Designing a nanobody against HigA

The target is killer suppression protein HigA from the FCB group: MKITYKNKKLEKSLTDDKELIKTYGELAKKIKQRVKELTEADSLLVISQLPALRLHPYKGNRIGEWSIDIKENWRIIFEIAQDPIPKQDGGGVNLLLITAIEVVSVEDPH

The starting nanobody, numbered sequentially along its chain, is: DVQLVESGGGLVQPGGSLRLSCAASESIAGISYMAWYRQGPGEQRELVAVITSEGETGYADSVKGRFTISRDNAKNMVYLLMSNLRPEDTAVYYCNRVRGGPWGQGTQVTVSS

Predicted starting complex, target first:
């Protein structure tokens, strides 16, 4: 997929090996794996097929944000970088047609 | 482009098993996703199973618990073990990497009593 980042600091922390290790320590290897998996996927459909990633949308005050798991409750948070957002019949997001995302944060919700 | 050759299809009875093979022309060790797709008569090609370079697997709901994808990076092979086959599994099965590339000829699986 096409991957963009909310800001340059976030981009560097996720794409530069030295900044990745400095920022995330032991998580760096798994985060690098997840970023590669997002980059190499053709759409969100393939991401949704991987139970380990637990792809899901947020609701309420975080509506429009999506999450995948890294490990130990750490998550990559992103938004769909397509407007209008492709829908399937019945109104749900058409994951096969989601080919561009913007990473907004890496978080431990606890 | 990686050339992919599917084999192992055939005619089986319902409840039967088959193992499909996919031979790659180049190393697959660095390819993040290898996948099996299928296309039934008059249908769109659908993703059936996916495996990451780290060995994580995913399946379409229609085949969960019946199909197993695997990869052997040393032999440049991808496999699909299909068990408890049903008539609705009848299709041409294709191996590919998720980010495209040329499709092979596929291998026909026919499940019929």
């Amino acid at each position: 997929m096409k991957i963009t980042y909310k800001n340059k600091k976030l981009e560097k922390s996720l794409t530069d090996d030295k900044e990745l290790i400095k920022t995330y320590g032991e998580l760096a290897k798994k985060i690098k794996q997840r970023v590669k998996e997002l980059t190499e996927a053709d759409s969100l459909l393939v991401i949704s097929q991987l139970p380990a990633l637990r792809l899901h949308p947020y609701k309420g005050n975080r509506i429009g944000e999506w999450s995948i798991d890294i490990k130990e409750n750490w998550r990559i948070i992103f938004e769909i970088a397509q407007d209008p957002i492709p829908k399937q019949d019945g109104g749900g997001v058409n994951l096969l047609l989601i080919t561009a995302i913007e990473v907004v944060s890496v978080e431990d919700p606890h | 482009d990686v050339q992919l050759v599917e084999s192992g299809g055939g005619l089986v009875q319902p409840g039967g098993s088959l193992r499909l093979s996919c031979a790659a022309s180049e190393s697959i060790a660095g390819i993040s996703y290898m996948a099996w797709y299928r296309q039934g008569p008059g249908e769109q090609r659908e993703l059936v199973a996916v495996i990451t370079s780290e060995g994580e697997t995913g399946y379409a709901d229609s085949v969960k618990g019946r199909f197993t994808i695997s990869r052997d990076n040393a032999k440049n092979m991808v496999y699909l073990l299909m068990s408890n086959l049903r008539p609705e599994d009848t299709a041409v099965y294709y191996c590919n990497r998720v980010r495209g590339g040329p499709w092979g000829q596929g291998t026909q699986v026919t499940v019929s009593s």

All structures here, and all verdicts on whether a mutation strengthens, weakens or maintains binding, come from computation rather than measurement.

1. With the starting nanobody as the working design, what does V98P in CDR3 do? Predicted affinity is much lower. The valine rests against target A41, D42 and V46, whereas the proline candidate cannot be placed reliably. Proline is also nonpolar, so the likely problem is its shape or its constraint on the backbone.

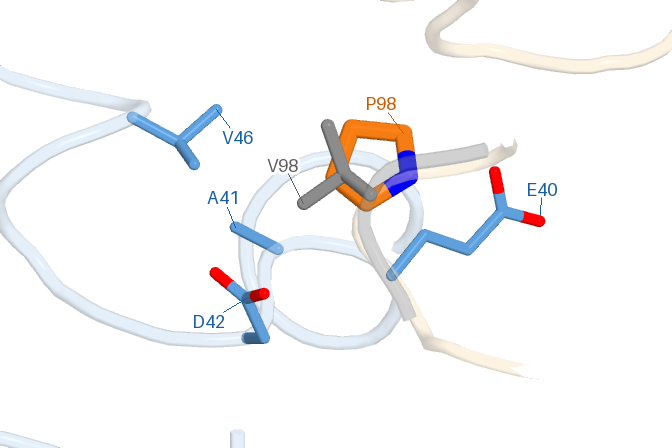
V98P near target A41, D42 and V46, with the old side chain gray, the new one orange and target residues blue. In every panel, a dashed line is a polar contact in that particular model; the description keeps to bonds found in a majority of the models.

2. How does G58E in CDR2 fare? It underperforms badly in silico. The glycine only grazes target Q49, L50 and P51, and with glutamate no dependable complex emerges. There may be too little room here for a long, charged side chain.

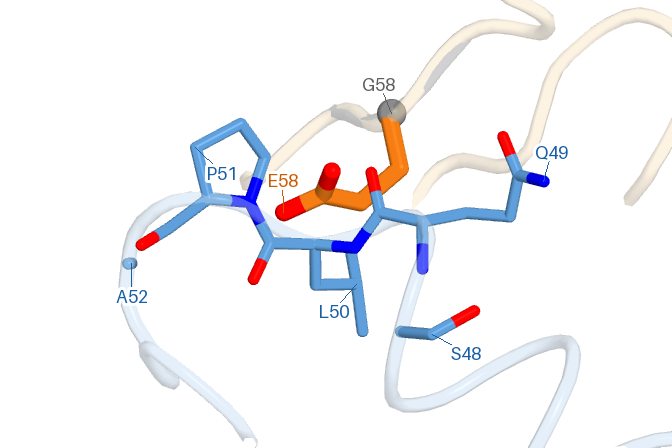
G58E laid onto the earlier design's pose, beside target Q49, L50 and P51.

3. What follows from Y33H in CDR1? Predicted binding is sharply reduced. The tyrosine hydrogen-bonds to the backbone of target E37 and lies against E37, E40, A41, V46 and L50. With histidine the docking is uncertain, perhaps because the smaller, more polar ring cannot both cover that surface and reach the backbone.

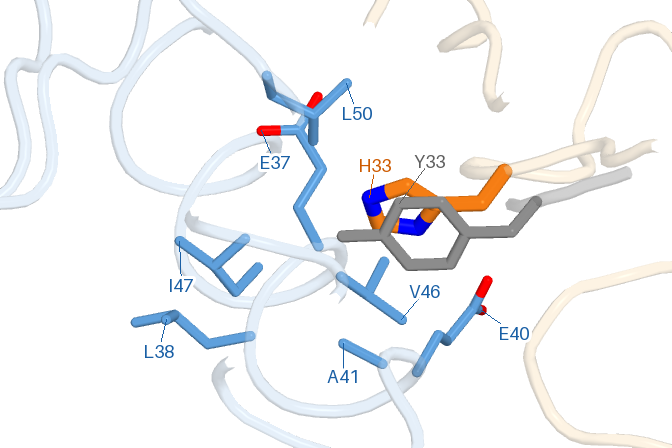
Y33H among target E37, E40, A41, V46 and L50.

4. What happens when Y33N and V98D are made together? Predicted affinity decreases steeply, and the candidate has no reliable placement. Both original side chains cover target A41 and V46, which small polar replacements would plausibly shield poorly. The aspartate may also repel target D42, but neither mutation can be singled out.

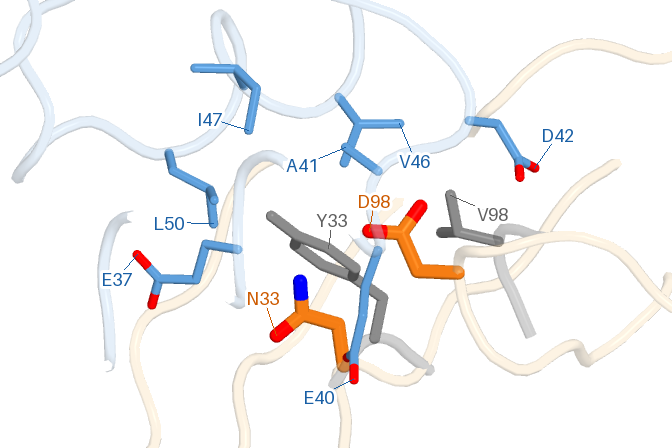
Y33N and V98D with target E37, A41, D42, V46 and L50.

5. What is the effect of G30N in CDR1? Predicted binding is essentially unchanged. The glycine brushes target K36, and the asparagine hydrogen-bonds to that lysine through its backbone. Such a peripheral bond may be worth little when water can satisfy the same groups, and the mutation is not kept.

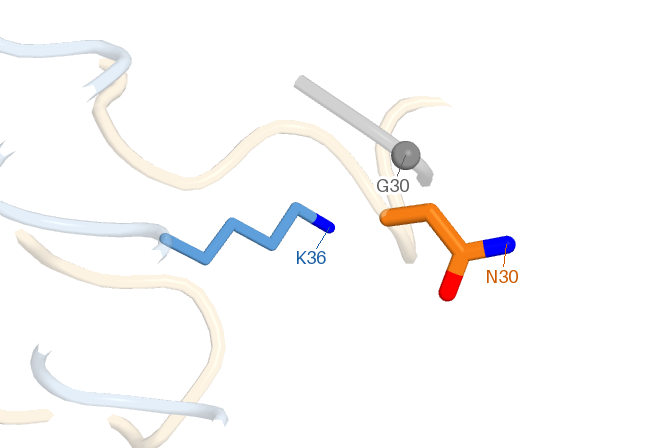
G30N next to target K36.

6. How does the nanobody respond to E56T in CDR2? Predicted affinity is far lower. The glutamate hydrogen-bonds to target Q33 and forms a salt bridge with R34, though it also sits near the like-charged E37. The threonine candidate finds no convincing orientation, which leaves open whether the lost contacts or threonine's own shape is responsible.

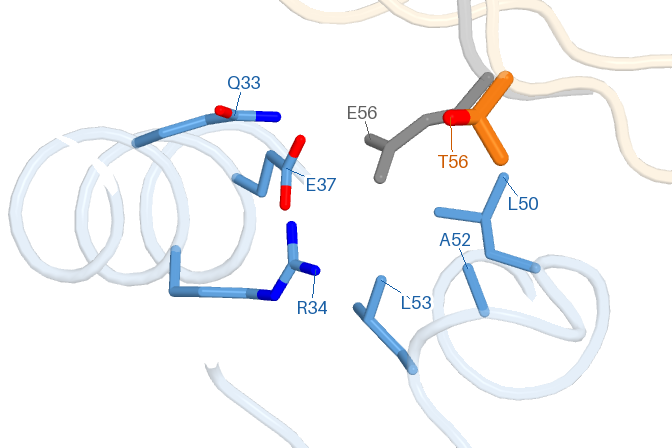
E56T near target Q33, R34 and E37.

7. What does Y33R do in CDR1? This candidate underperforms by a wide margin in silico, with no trustworthy docking to replace tyrosine's hydrogen bond and broad packing. Arginine might seem to complement target E37 and E40, but the site also includes A41, V46 and L50, which probably suit an aromatic ring better than a flexible charge.

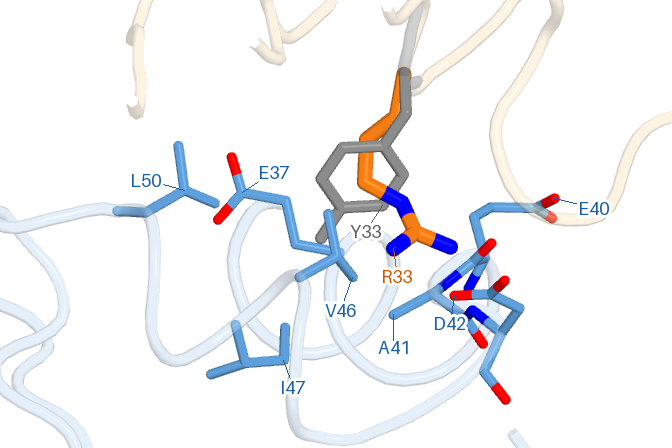
Y33R overlaid on the earlier design's pose, among target E37, E40, A41, V46 and L50.

8. How does G30P in CDR1 compare with the working design? Predicted affinity stays about level. A faint touch on target K36 becomes a backbone hydrogen bond, as it did with asparagine, while binder E56 loses its bond to target Q33. Position 30 appears tolerant, and glycine stays.

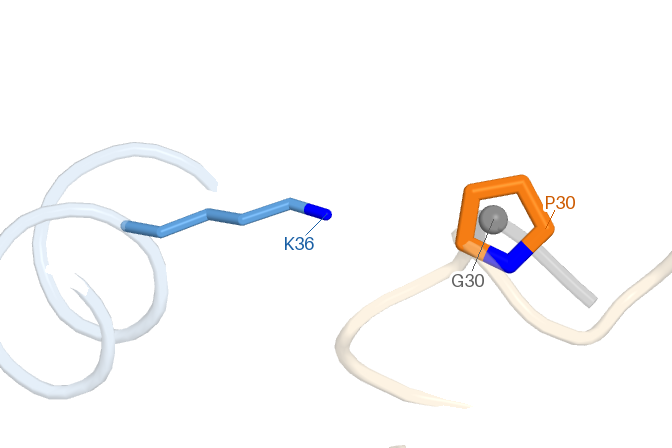
G30P beside target K36.

9. What comes of E56S in CDR2? Predicted binding is largely preserved. Serine gives up the links to target Q33 and R34, escapes the like charge of E37, and only skims L50 and A52. Binder R99 also loses its hydrogen bond to the target T39 backbone. The salt bridge therefore seems dispensable, and threonine's branched shape becomes the likelier cause of its result. The starting nanobody remains the working design.

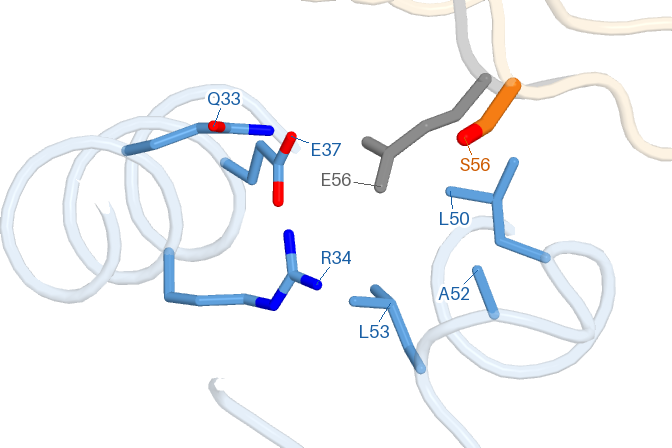
E56S with target Q33, R34, E37, L50 and A52.

10. What do S32Q in CDR1 and R99Q in CDR3 do as a pair? Predicted affinity increases greatly. Binder Q32 reaches target K36 as well as E40, the serine's partner. Binder Q99 keeps arginine's packing against E40 and its hydrogen bond to the T39 backbone, and adds a bond to the E40 backbone. Wider coverage and an amide suited to backbone bonding may both help, even though binder E54 now approaches the like-charged target E37. The credit cannot be divided, and both mutations enter the working design.

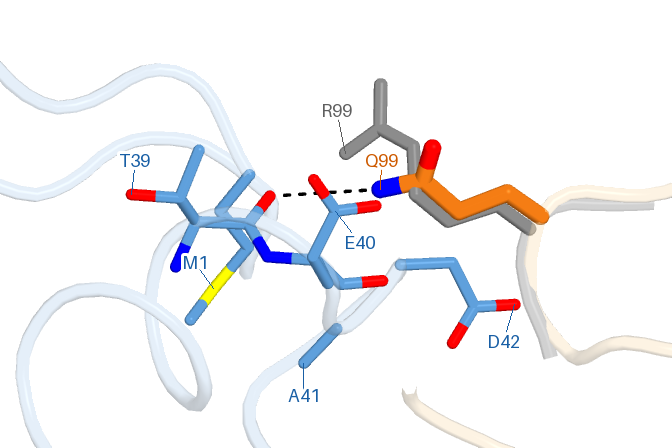
R99Q near target T39, E40 and A41.

11. What does S53T in CDR2 do to this working design? Predicted binding is about the same. Neither serine nor threonine makes a lasting contact with the target, so the extra methyl group presumably has nothing to act on. Serine is retained.

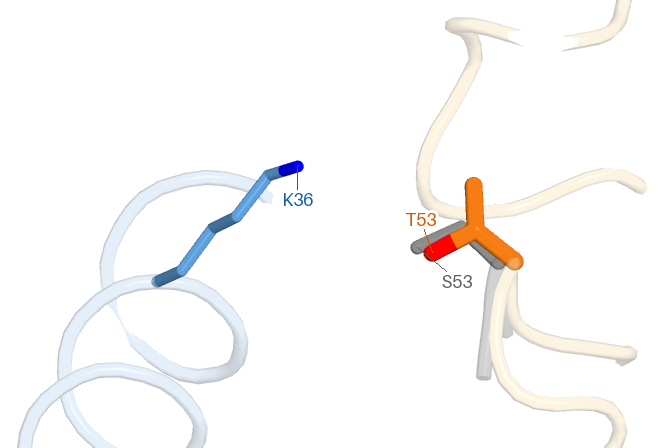
S53T shown with target K36.

12. What is the result of Q32F in CDR1? It outperforms the working design in silico. Glutamine contacts target K36 and E40, and phenylalanine adds E37. These helical residues are charged at their tips, but their hydrocarbon stems can plausibly support a flat ring. Binder T52 leaves target L50, and binder E54 leaves Q33 along with its unfavorable proximity to E37. F32 is carried forward.

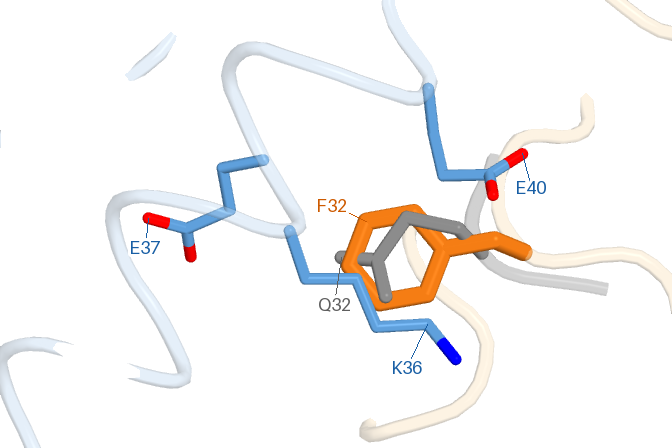
Q32F against target K36, E37 and E40.

13. How does V50N in CDR2 fare? Predicted affinity drops heavily, and the complex can no longer be modelled with confidence. In the working design, valine only lightly touches target V46, Q49 and L50. Even so, it may help seal a nonpolar patch where an amide would lack partners.

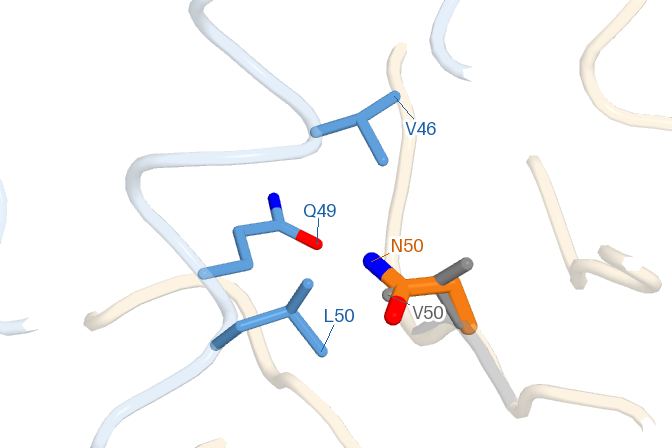
V50N superimposed on the earlier design's pose, near target V46, Q49 and L50.

14. What happens with E56N in CDR2? Predicted affinity hardly moves. In the current model, the glutamate's only notable interaction is its closeness to the like-charged target E37. Asparagine removes that charge and grazes Q33 and E37, while binder E54 gains a hydrogen bond to Q33. As with serine, a neutral residue without threonine's early branch is tolerated, but E56 stays.

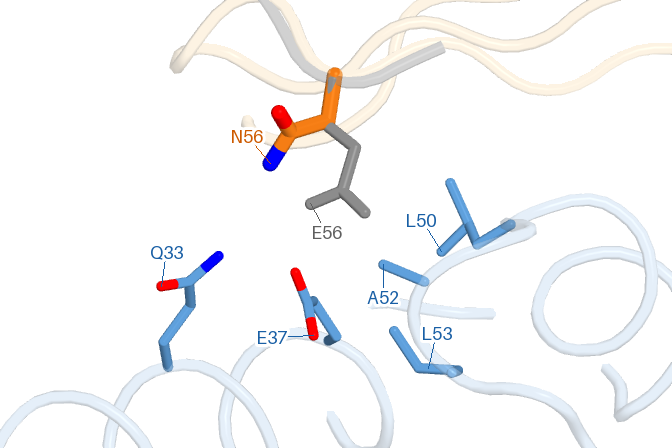
E56N near target Q33 and E37.

15. What does V98Y in CDR3 bring? Predicted binding is greatly reduced. Valine makes light contact with target E40, A41, D42 and V46, whereas tyrosine settles against D42 alone, and binder V50 presses closer to target V46. Together with the proline result, this suggests a site that is particular about shape and fits valine better than either ring.

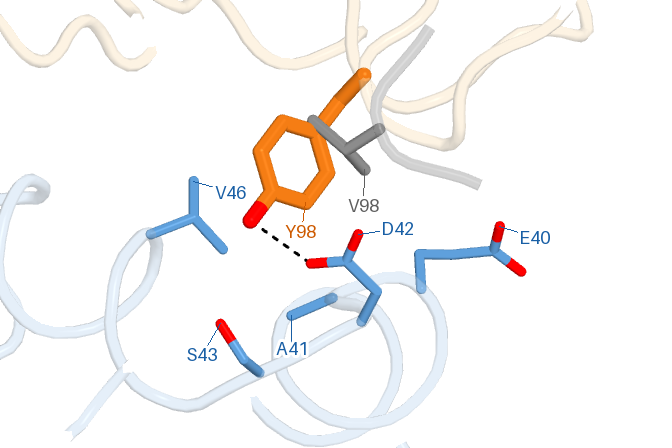
V98Y with target E40, A41, D42 and V46.

16. What is the outcome of V50E in CDR2? Predicted affinity is again much lower. Valine's light contacts with target V46, Q49 and L50 give way to an uncertain docking. Since asparagine fares similarly, polarity beside this nonpolar patch is a better explanation than charge alone.

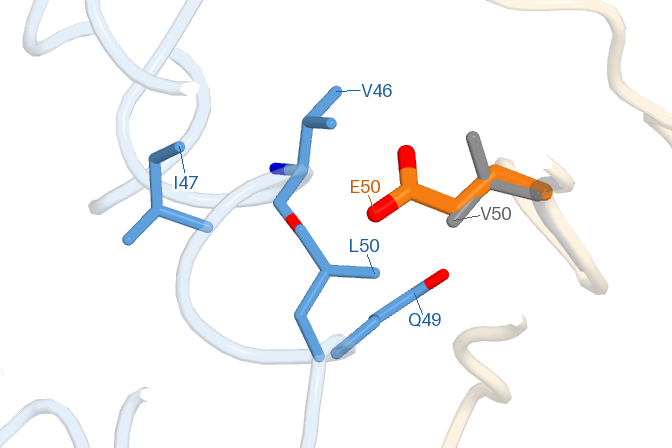
V50E placed on the earlier design's pose, beside target V46, Q49 and L50.

17. How do F32L in CDR1 and G58S in CDR2 perform together? The pair underperforms severely in silico and yields no dependable complex. Leucine may cover target K36, E37 and E40 less well than the ring does, or serine may crowd the spot where glycine skims Q49, L50 and P51. The latter would agree with G58E, but neither mutation is tested alone.

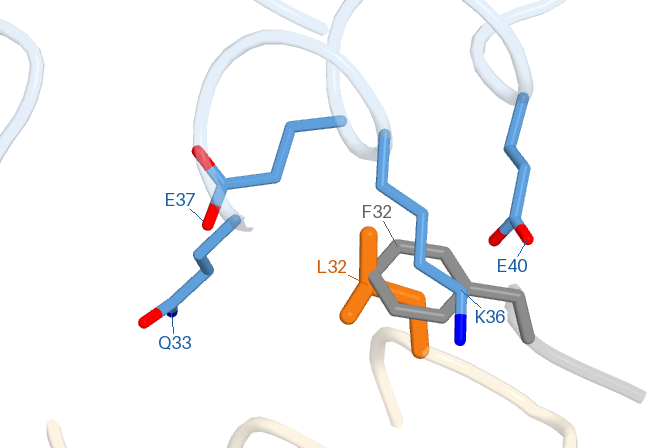
F32L near target K36, E37 and E40.

18. What does Y59S in CDR2 do? Predicted binding is improved. Tyrosine makes only glancing contact with target Q49, whereas the backbone of serine hydrogen-bonds to the Q49 backbone. Binder E56 also comes to rest against target L50. The new bond uses no side-chain atoms, so removing the bulky ring probably lets the main chains approach each other. S59 joins the working design.

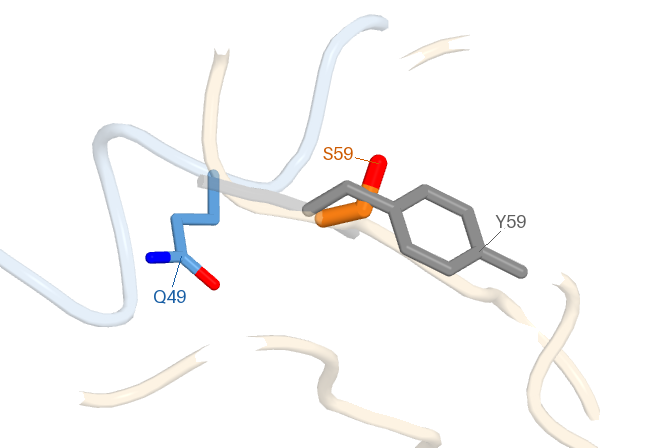
Y59S beside target Q49.

19. What follows from S59N in CDR2? Predicted affinity is effectively unchanged. Asparagine keeps the same main-chain hydrogen bond with target Q49, which supports the idea that modest size matters more here than serine's hydroxyl. The working design keeps serine.

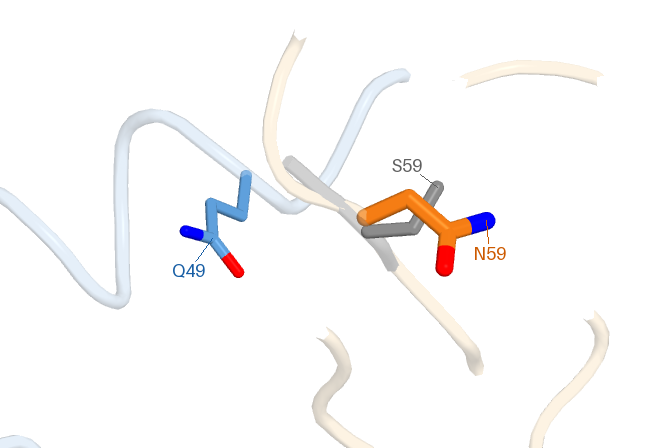
S59N beside target Q49.

The best design overall is candidate 18, which differs from the start by S32F, Y59S and R99Q. Its predicted affinity is far higher than the starting nanobody's, and its interface is modelled with confidence.

Its sequence is: DVQLVESGGGLVQPGGSLRLSCAASESIAGIFYMAWYRQGPGEQRELVAVITSEGETGSADSVKGRFTISRDNAKNMVYLLMSNLRPEDTAVYYCNRVQGGPWGQGTQVTVSS

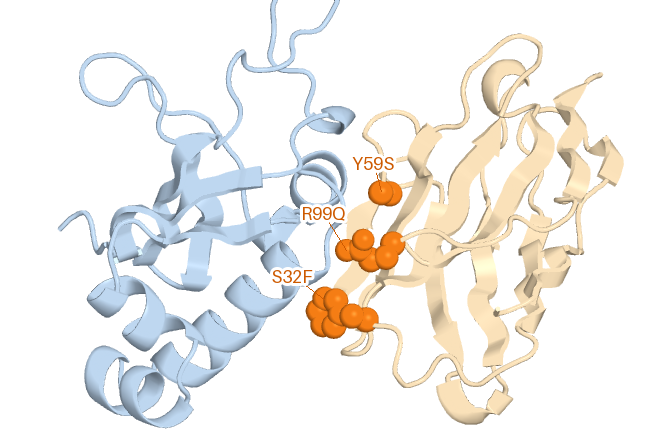
The whole final complex, with the target pale blue, the binder pale orange and the side chains that differ from the start as orange spheres.

The predictions favor a binder that covers HigA's nonpolar A41, V46 and L50 and hydrogen-bonds to the backbone around them. Binder Y33 does both, and no replacement tried matches it. Compact, nonpolar valines are favored at binder positions 50 and 98, and the untested framework residue L47 adds packing against target L45, V46 and Q49 and a backbone hydrogen bond to Q49.

Around that center, the predictions favor an aromatic ring at binder position 32, lying across target K36, E37 and E40, and a small residue at 59 that allows backbone pairing with target Q49. Glutamine at 99 bonds to the target E40 backbone, although its benefit is seen only together with S32Q. Binder E56 links to target Q33 and R34 in the final model, yet serine and asparagine each do about as well when tried. Positions 30 and 53 make little difference.

The predictions argue against histidine or arginine at binder position 33, polar residues at 50, proline or tyrosine at 98, threonine at 56, and glutamate in place of G58. On this target, they reward close fit and backbone hydrogen bonds more clearly than the pairing of opposite charges.